User: An arginine on a strand of the minor tail protein, my target, marks a site where strands and helices meet a nanobody binder.

The target sequence is: MAYQKSYRTVVPLEPGTDRDVALWLVRESFERKAEGDALVLVEFAHRDVDAADLPPKAEKQLGRPLTDFEFVEYTGVGRRAEAV

The starting binder is: AVQLQASGGGFVQPGGSLRLSCAASGFTVRRYIMGWFRQAPGKEREFVSAINFALGITYYADSVKGRFTISRDNSKNTVYLQMNSLRAEDTATYYCARLLFIDLNADNLEDDVDVWGQGTQVTVSS

Backbone model:
């Protein structure tokens, strides 16, 4: 069983999306991933990402121009809970 | 217990349509990303489509874009895949999945799946 794991996702957000709601949803998803890994999420961060830095498949997967979205990268760290 | 039950597969001629269903139990689909994967004989399992309920974003593999539509029925805790204009290459076992997130940079979306359903067979042949 790993002592630590990193989590990462880049999420498309519609303009006008409540950024606090998006943050909460992704954090909850990372917490669930960490729980499944028998870890506790101890770090969680985010940053804006330029559409130009996304791979070409992103636009095809979304089916809409990338200019329709704002992109946020979320990162997290899950770590084994300390007993002492 | 968390379970996903895929159904609606069958035999269909090219150009035909099928609607797959994925009934979820033990959790509420609207709080997760739900998706479909498929595996043809002798091939690796591949991503087909997904929906992020809370953010209202849908995703499609390039090979199915314009022909397949993912949707949901919140009242039935069920996700659907409407498959139109079916082709022989769509022949596969289709799996419903719950994903924790989708990373637009990742090469393999299966790593983000935390729950797999049983497969349902789709056969497209003349």
């Amino acid at each position: 069983m790993a002592y630590q794991k990193s989590y990462r996702t880049v999420v498309p957000l519609e303009p006008g999306t409540d950024r606090d709601v998006a943050l909460w949803l992704v954090r909850e998803s990372f917490e669930r991933k960490a729980e499944g890994d028998a870890l506790v999420l101890v770090e969680f961060a985010h940053r804006d990402v330029d559409a130009a830095d996304l791979p070409p498949k992103a636009e095809k997967q979304l089916g809409r121009p990338l200019t329709d979205f704002e992109f946020v990268e979320y990162t997290g760290v899950g770590r084994r809970a300390e007993a002492v | 217990a968390v379970q996903l039950q895929a159904s609606g597969g069958g035999f269909v001629q090219p150009g035909g349509s099928l609607r797959l269903s994925c009934a979820a139990s033990g959790f509420t689909v609207r709080r997760y990303i739900m998706g479909w994967f498929r595996q043809a004989p002798g091939k690796e399992r591949e991503f087909v489509s997904a929906i992020n309920f809370a953010l209202g974003i849908t995703y499609y593999a390039d090979s199915v874009k314009g022909r397949f539509t993912i949707s949901r029925d919140n009242s039935k805790n069920t996700v659907y895949l409407q498959m139109n204009s079916l082709r022989a290459e769509d022949t596969a076992t289709y799996y419903c999945a719950r994903l924790l997130f989708i990373d637009l940079n990742a090469d393999n979306l299966e790593d983000d799946v935390d729950v797999w359903g049983q497969g349902t067979q789709v056969t497209v042949s003349s």

How do they fit together?

Advisor: All structures and binding effects here come from prediction, not laboratory measurement. Numbering is sequential along each chain, with no antibody scheme. The binder's CDR3 loop runs along target Arg8, Thr9 and Val10 and reaches the helix bearing Phe30 and Lys33. Its CDR2 loop covers a nonpolar patch around target Pro12 and Leu25.

User: Binder Asn105 rests against target Arg8 and Pro55, while binder Asp107 grazes target Lys57. Does N105D/D107Q improve or worsen binding?

Advisor: It worsens predicted binding, so the starting design remains the current lead. No reliable pose emerges to show whether either edit is responsible.

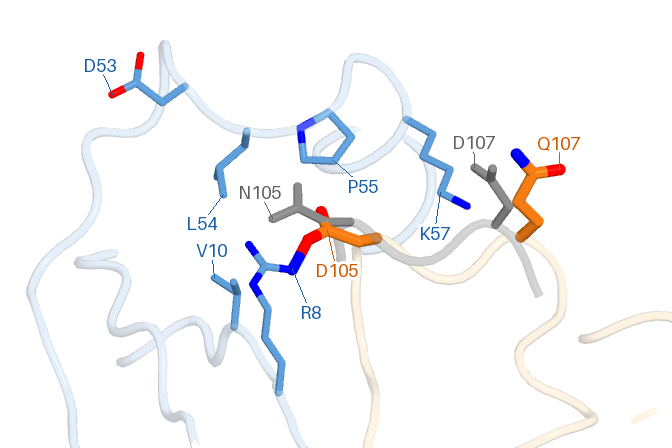
N105D/D107Q near target Arg8, Pro55 and Lys57, with old side chains gray, new ones orange and target residues blue. In every panel, a dashed line is a polar contact in that particular model; only those that persist from model to model count as bonds in the text.

User: Binder Ala54 touches target Leu25, and binder Leu104 meets target Pro12 and Phe71. How would binding shift with A54L/L104M?

Advisor: It would likely weaken. The binder's placement becomes uncertain, so crowding by the longer side chains is only a guess.

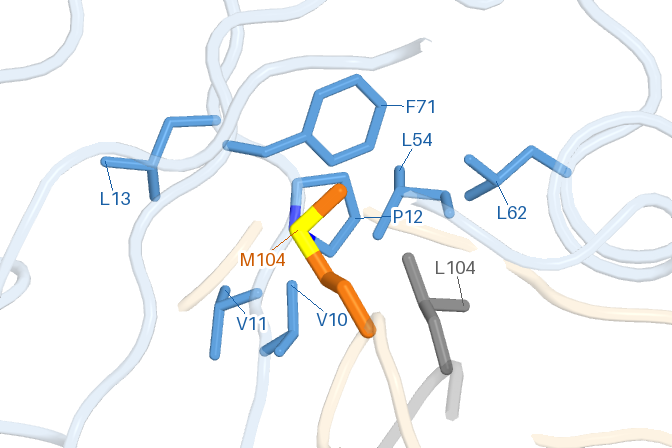
L104M, overlaid on the earlier pose, near target Pro12 and Phe71.

User: Binder Asp103 forms a salt bridge with target Arg8, touches Thr9 and hydrogen-bonds to the Val10 backbone. What is the expected effect of D103S?

Advisor: It is expected to diminish binding. There is no dependable pose, but serine is uncharged and probably too short to maintain those links.

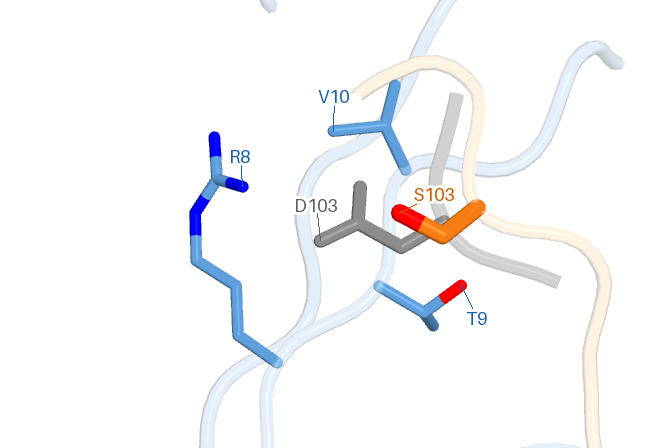
D103S beside target Arg8, Thr9 and Val10.

User: Binder Leu109 has no consistent target contact. Would you expect L109Y to destabilise the complex?

Advisor: No, the complex is likely stabilised greatly, and this becomes the current lead. Tyr109 lies against target Gln61 and hydrogen-bonds to it. Binder Asp103 and Leu104 gain backbone hydrogen bonds to target Thr9 and Val10 respectively. Tyrosine's reach and hydroxyl may supply an anchor that settles the whole loop.

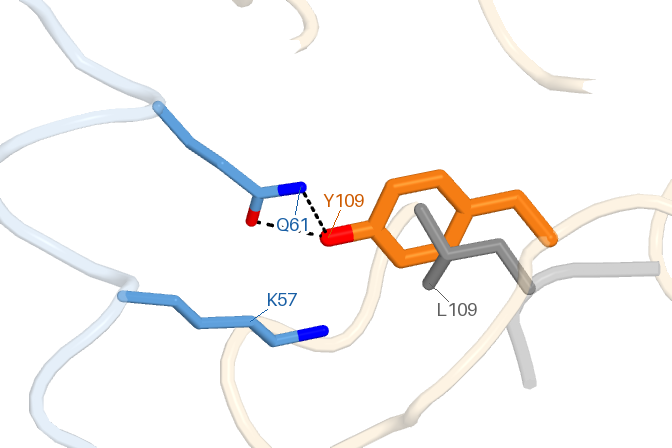
L109Y beside target Lys57 and Gln61.

User: Binder Asp103 now hydrogen-bonds to target Thr9 and Val10. What happens to binding in the D103N design?

Advisor: It likely goes down sharply, with no trustworthy pose. Asparagine is similar in size but neutral, and replaces an acceptor oxygen with a donor group, which may suit this strand poorly.

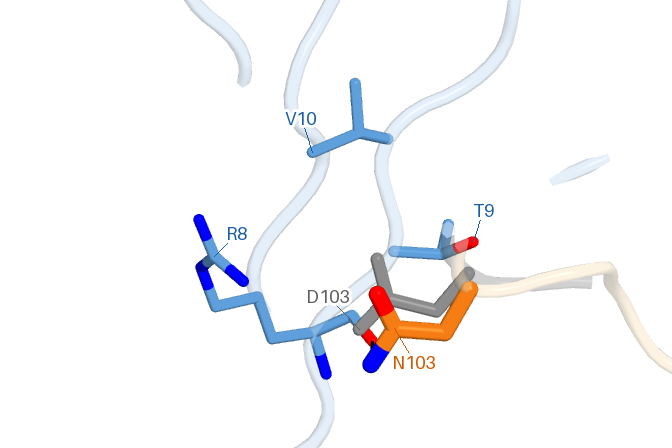
D103N beside target Arg8, Thr9 and Val10.

User: Binder Leu100 touches target Arg32 and Lys33, and its backbone bonds to Ser29. The backbone of binder Ile102 bonds to target Thr9. Does L100Y/I102F improve or worsen binding?

Advisor: It improves predicted binding, and both edits join the current lead. Both positions keep their partners. Binder Leu104 gains target Ala58 and binder Tyr109 bonds to target Lys57, while binder Tyr32 and Asp103 each lose a hydrogen bond. An aromatic ring may cover the long arginine and lysine side chains better, but the contacts give no clear explanation.

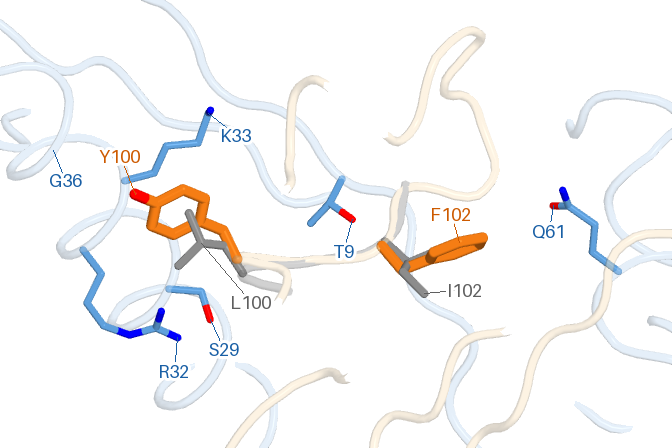
L100Y/I102F near target Thr9, Ser29, Arg32 and Lys33.

User: Binder Phe101 nestles among target Thr9, Phe30 and Lys33, and binder Asn105 still meets target Arg8 and Pro55. How would binding shift with F101P/N105L?

Advisor: It would likely weaken greatly, and the binder cannot be placed reliably. Proline may distort the loop and leave the ring's space empty, though N105L could also contribute.

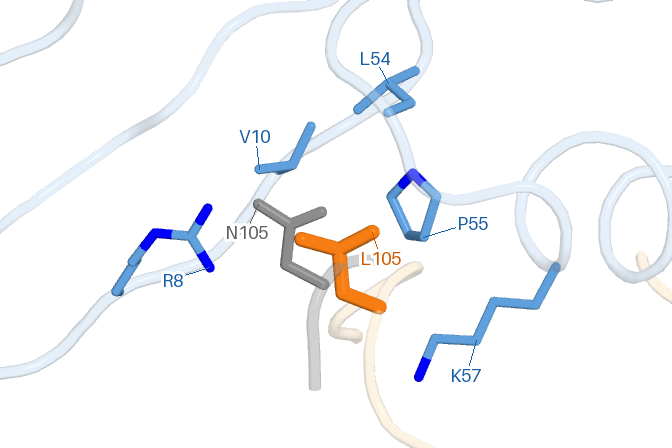
N105L near target Arg8, Val10 and Pro55.

User: Binder Tyr100 contacts target Ser29, Arg32 and Lys33, and binder Asn105 is as before. What is the expected effect of Y100F/N105Y?

Advisor: It is expected to have essentially no effect, so the current lead stays. Phe100 keeps the same contacts, suggesting the hydroxyl is dispensable. Tyr105 additionally reaches target Val10, Leu54 and the Asp53 backbone, yet the pair brings no net predicted benefit.

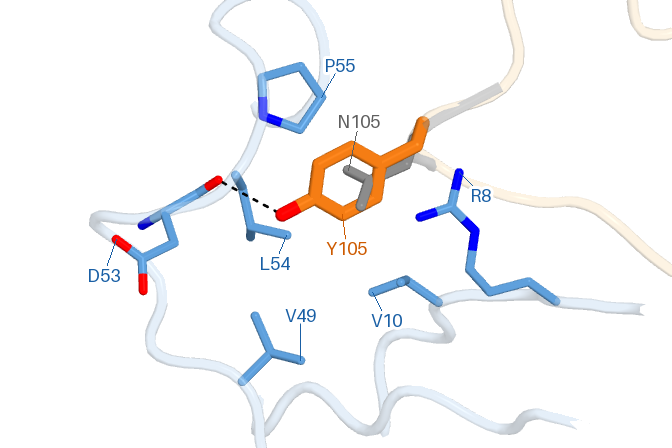
N105Y near target Arg8, Val10, Asp53, Leu54 and Pro55.

User: In the current lead, binder Asp103 engages target Arg8, Thr9 and Val10. Would D103T destabilise the complex?

Advisor: Yes, the complex is likely destabilised. Thr103 only brushes target Arg8 and Thr9, and binder Leu104 loses its hold on target Val10 and Pro12. The aspartate apparently helps keep its neighbour against the strand.

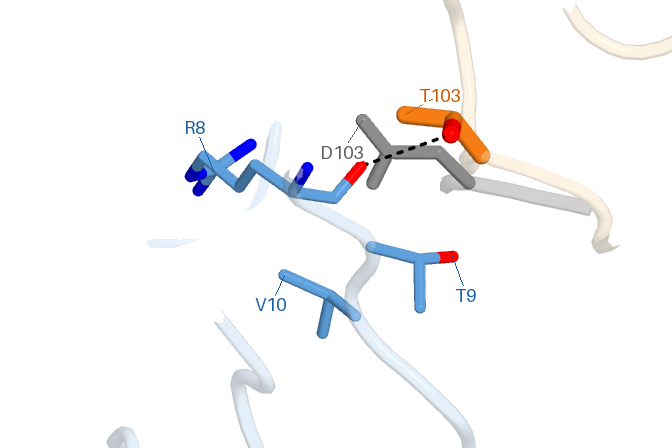
D103T beside target Arg8, Thr9 and Val10.

User: Binder Phe101 still meets target Thr9, Phe30 and Lys33, and binder Asn105 meets target Arg8 and Pro55. What happens to binding with F101M/N105G?

Advisor: It likely goes up, making this the current lead. Met101 keeps the ring's partners, and the Gly105 backbone hydrogen-bonds to target Gln61. Binder Phe102 also reaches that glutamine, and binder Asp107 forms a salt bridge with target Lys57. Added flexibility may let the loop settle against this helix, though neither edit can be credited alone.

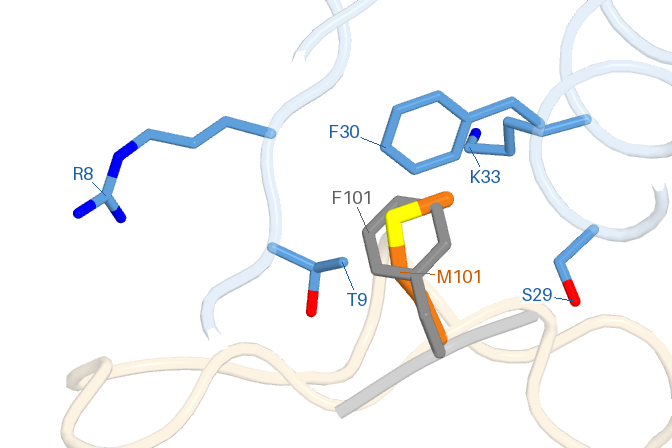
F101M among target Thr9, Phe30 and Lys33.

User: Binder Asp103 now pairs with target Arg8 and hydrogen-bonds to Thr9 and Val10. Does D103N improve or worsen binding in this setting?

Advisor: It worsens predicted binding. Asn103 holds only target Thr9, and binder Leu104 loses its backbone pairing and side-chain contact with target Val10. This suggests that the carboxylate matters beyond its size.

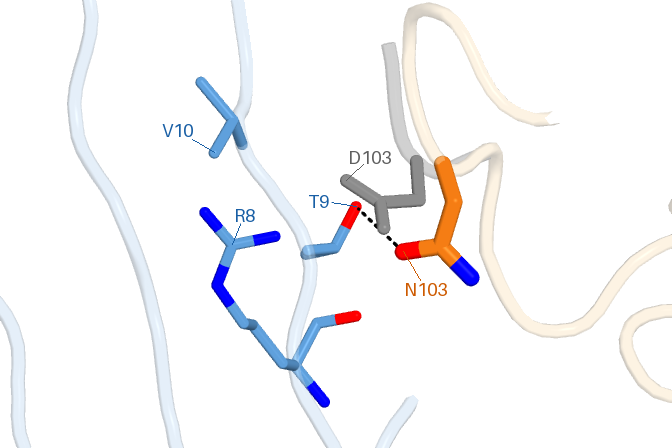
D103N beside target Arg8, Thr9 and Val10.

User: Binder Phe102 contacts target Thr9 and Gln61, while binder Leu104 sits among target Val10, Ala58, Leu62 and Phe71. How would binding shift with F102I/L104A?

Advisor: It would likely weaken. Ile102 keeps the backbone bond to target Thr9 but loses Gln61, and Ala104 loses target Val10 and Phe71. Alanine may underfill this nonpolar pocket, although this design does not separate the edits.

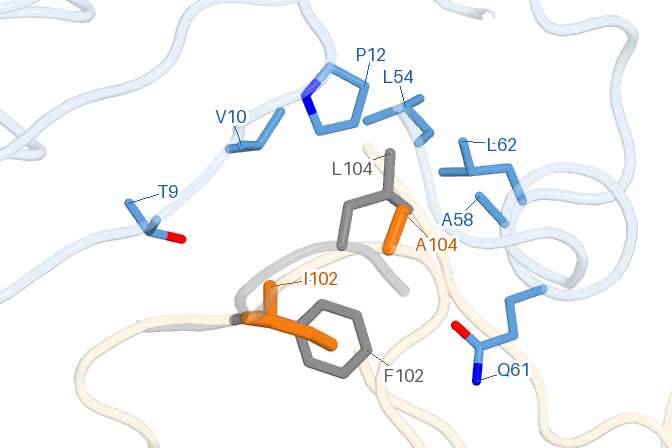
F102I/L104A near target Thr9, Val10, Ala58, Gln61 and Leu62.

User: Binder Tyr59 lies against target Pro12 and Leu62, and binder Leu104 fills that same pocket. What is the expected effect of Y59L/L104V?

Advisor: It is expected to diminish binding greatly. Leu59 trades target Pro12 for Gln61. Val104 keeps its backbone bond to target Val10 but trades Phe71 for Pro12. The two smaller side chains probably cover this hydrophobic surface less well.

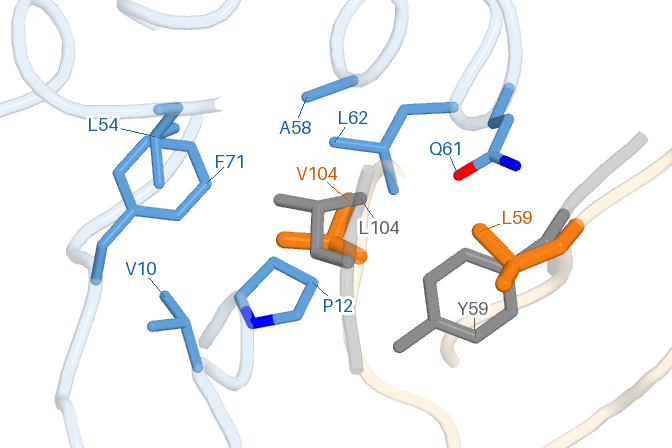
Y59L/L104V near target Val10, Pro12, Leu62 and Phe71.

User: Binder Met101 touches target Thr9, Phe30 and Lys33, with binder Leu104 still in its pocket. Would M101Q/L104Y destabilise the complex?

Advisor: Yes, it is likely destabilised severely. No credible pose is available to explain why. Glutamine may be too polar beside target Phe30, or tyrosine too bulky for the pocket.

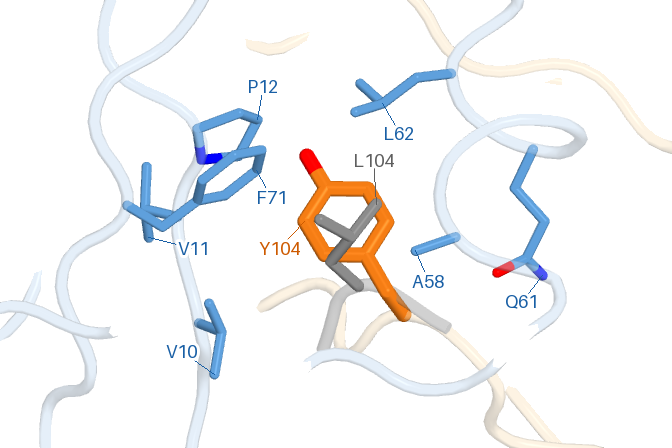
L104Y near target Val10, Ala58, Leu62 and Phe71.

User: Binder Ala54 touches target Leu25, and binder Tyr59 covers target Pro12 and Leu62. What happens to binding with A54V/Y59L?

Advisor: It likely goes down steeply. Val54 only skims target Leu25, Leu59 again swaps target Pro12 for Gln61, and binder Leu55 loses target Leu13. Branched valine may displace CDR2. Both designs containing Y59L fare much worse, which casts suspicion on that edit without isolating it.

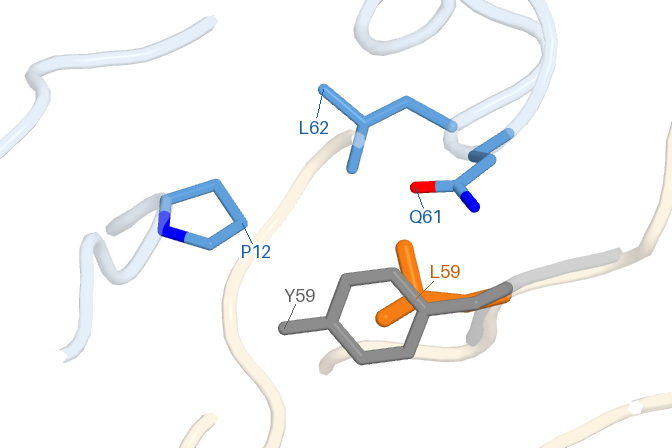
Y59L beside target Pro12, Gln61 and Leu62.

User: Binder Phe102 touches target Gln61 and bonds through its backbone to target Thr9. Does F102I alone improve or worsen binding?

Advisor: Neither; it looks neutral in the prediction, so the current lead stays. Ile102 keeps the backbone bond and loses target Gln61, which bonds to the backbone of binder Ala106 instead. The ring seems dispensable, pointing to L104A as the cause of the decline with F102I/L104A.

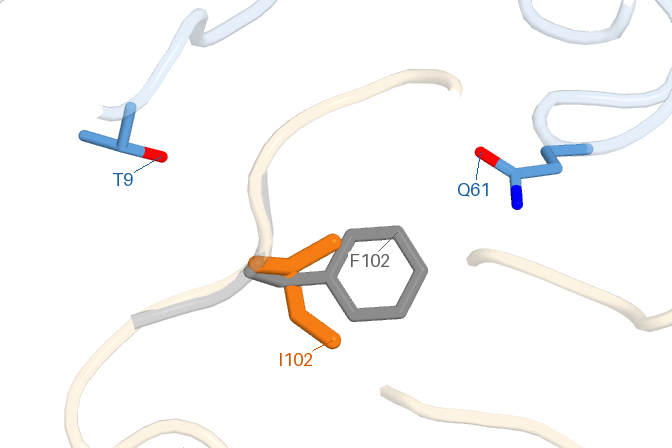
F102I beside target Thr9 and Gln61.

User: Which design is best overall?

Advisor: The one carrying L100Y/F101M/I102F/N105G/L109Y, which is predicted to bind far better than the start and has a confidently modelled interface.

Its sequence is: AVQLQASGGGFVQPGGSLRLSCAASGFTVRRYIMGWFRQAPGKEREFVSAINFALGITYYADSVKGRFTISRDNSKNTVYLQMNSLRAEDTATYYCARLYMFDLGADNYEDDVDVWGQGTQVTVSS

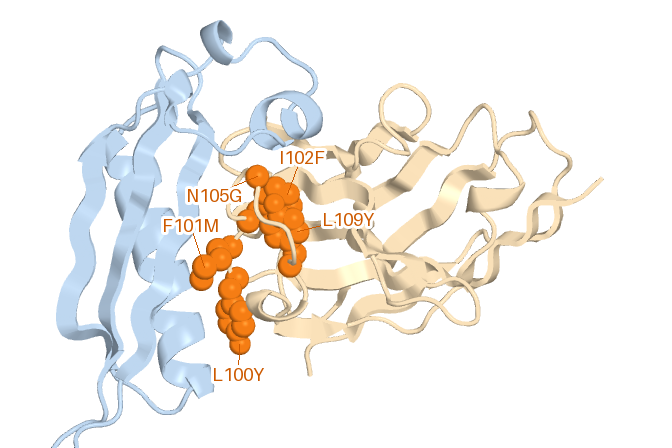
The final complex, with the target pale blue, the binder pale orange and side chains that differ from the start as orange spheres.

User: What does this target want from a binder?

Advisor: The predictions favor a CDR3 held against both the target's Arg8 to Val10 strand and its Gln61 helix. On the binder, that means aspartate at 103 for charge and hydrogen bonding, leucine at 104 to fill the nonpolar pocket, and tyrosine at 109 to reach target Gln61.

They also favor methionine at binder position 101 together with glycine at 105, and probably an aromatic ring at 100. Position 102 bonds through its backbone and accepts phenylalanine or isoleucine. In CDR2, they support keeping small Ala54 and aromatic Tyr59.

The clearest thing to avoid is replacing binder Asp103, since serine, threonine and asparagine all lower predicted binding. Shrinking Leu104 to alanine also looks costly. Other replacements at 104, proline or glutamine at 101, larger residues at 54 and leucine at 59 appear unfavorable too, though that evidence comes only from paired edits.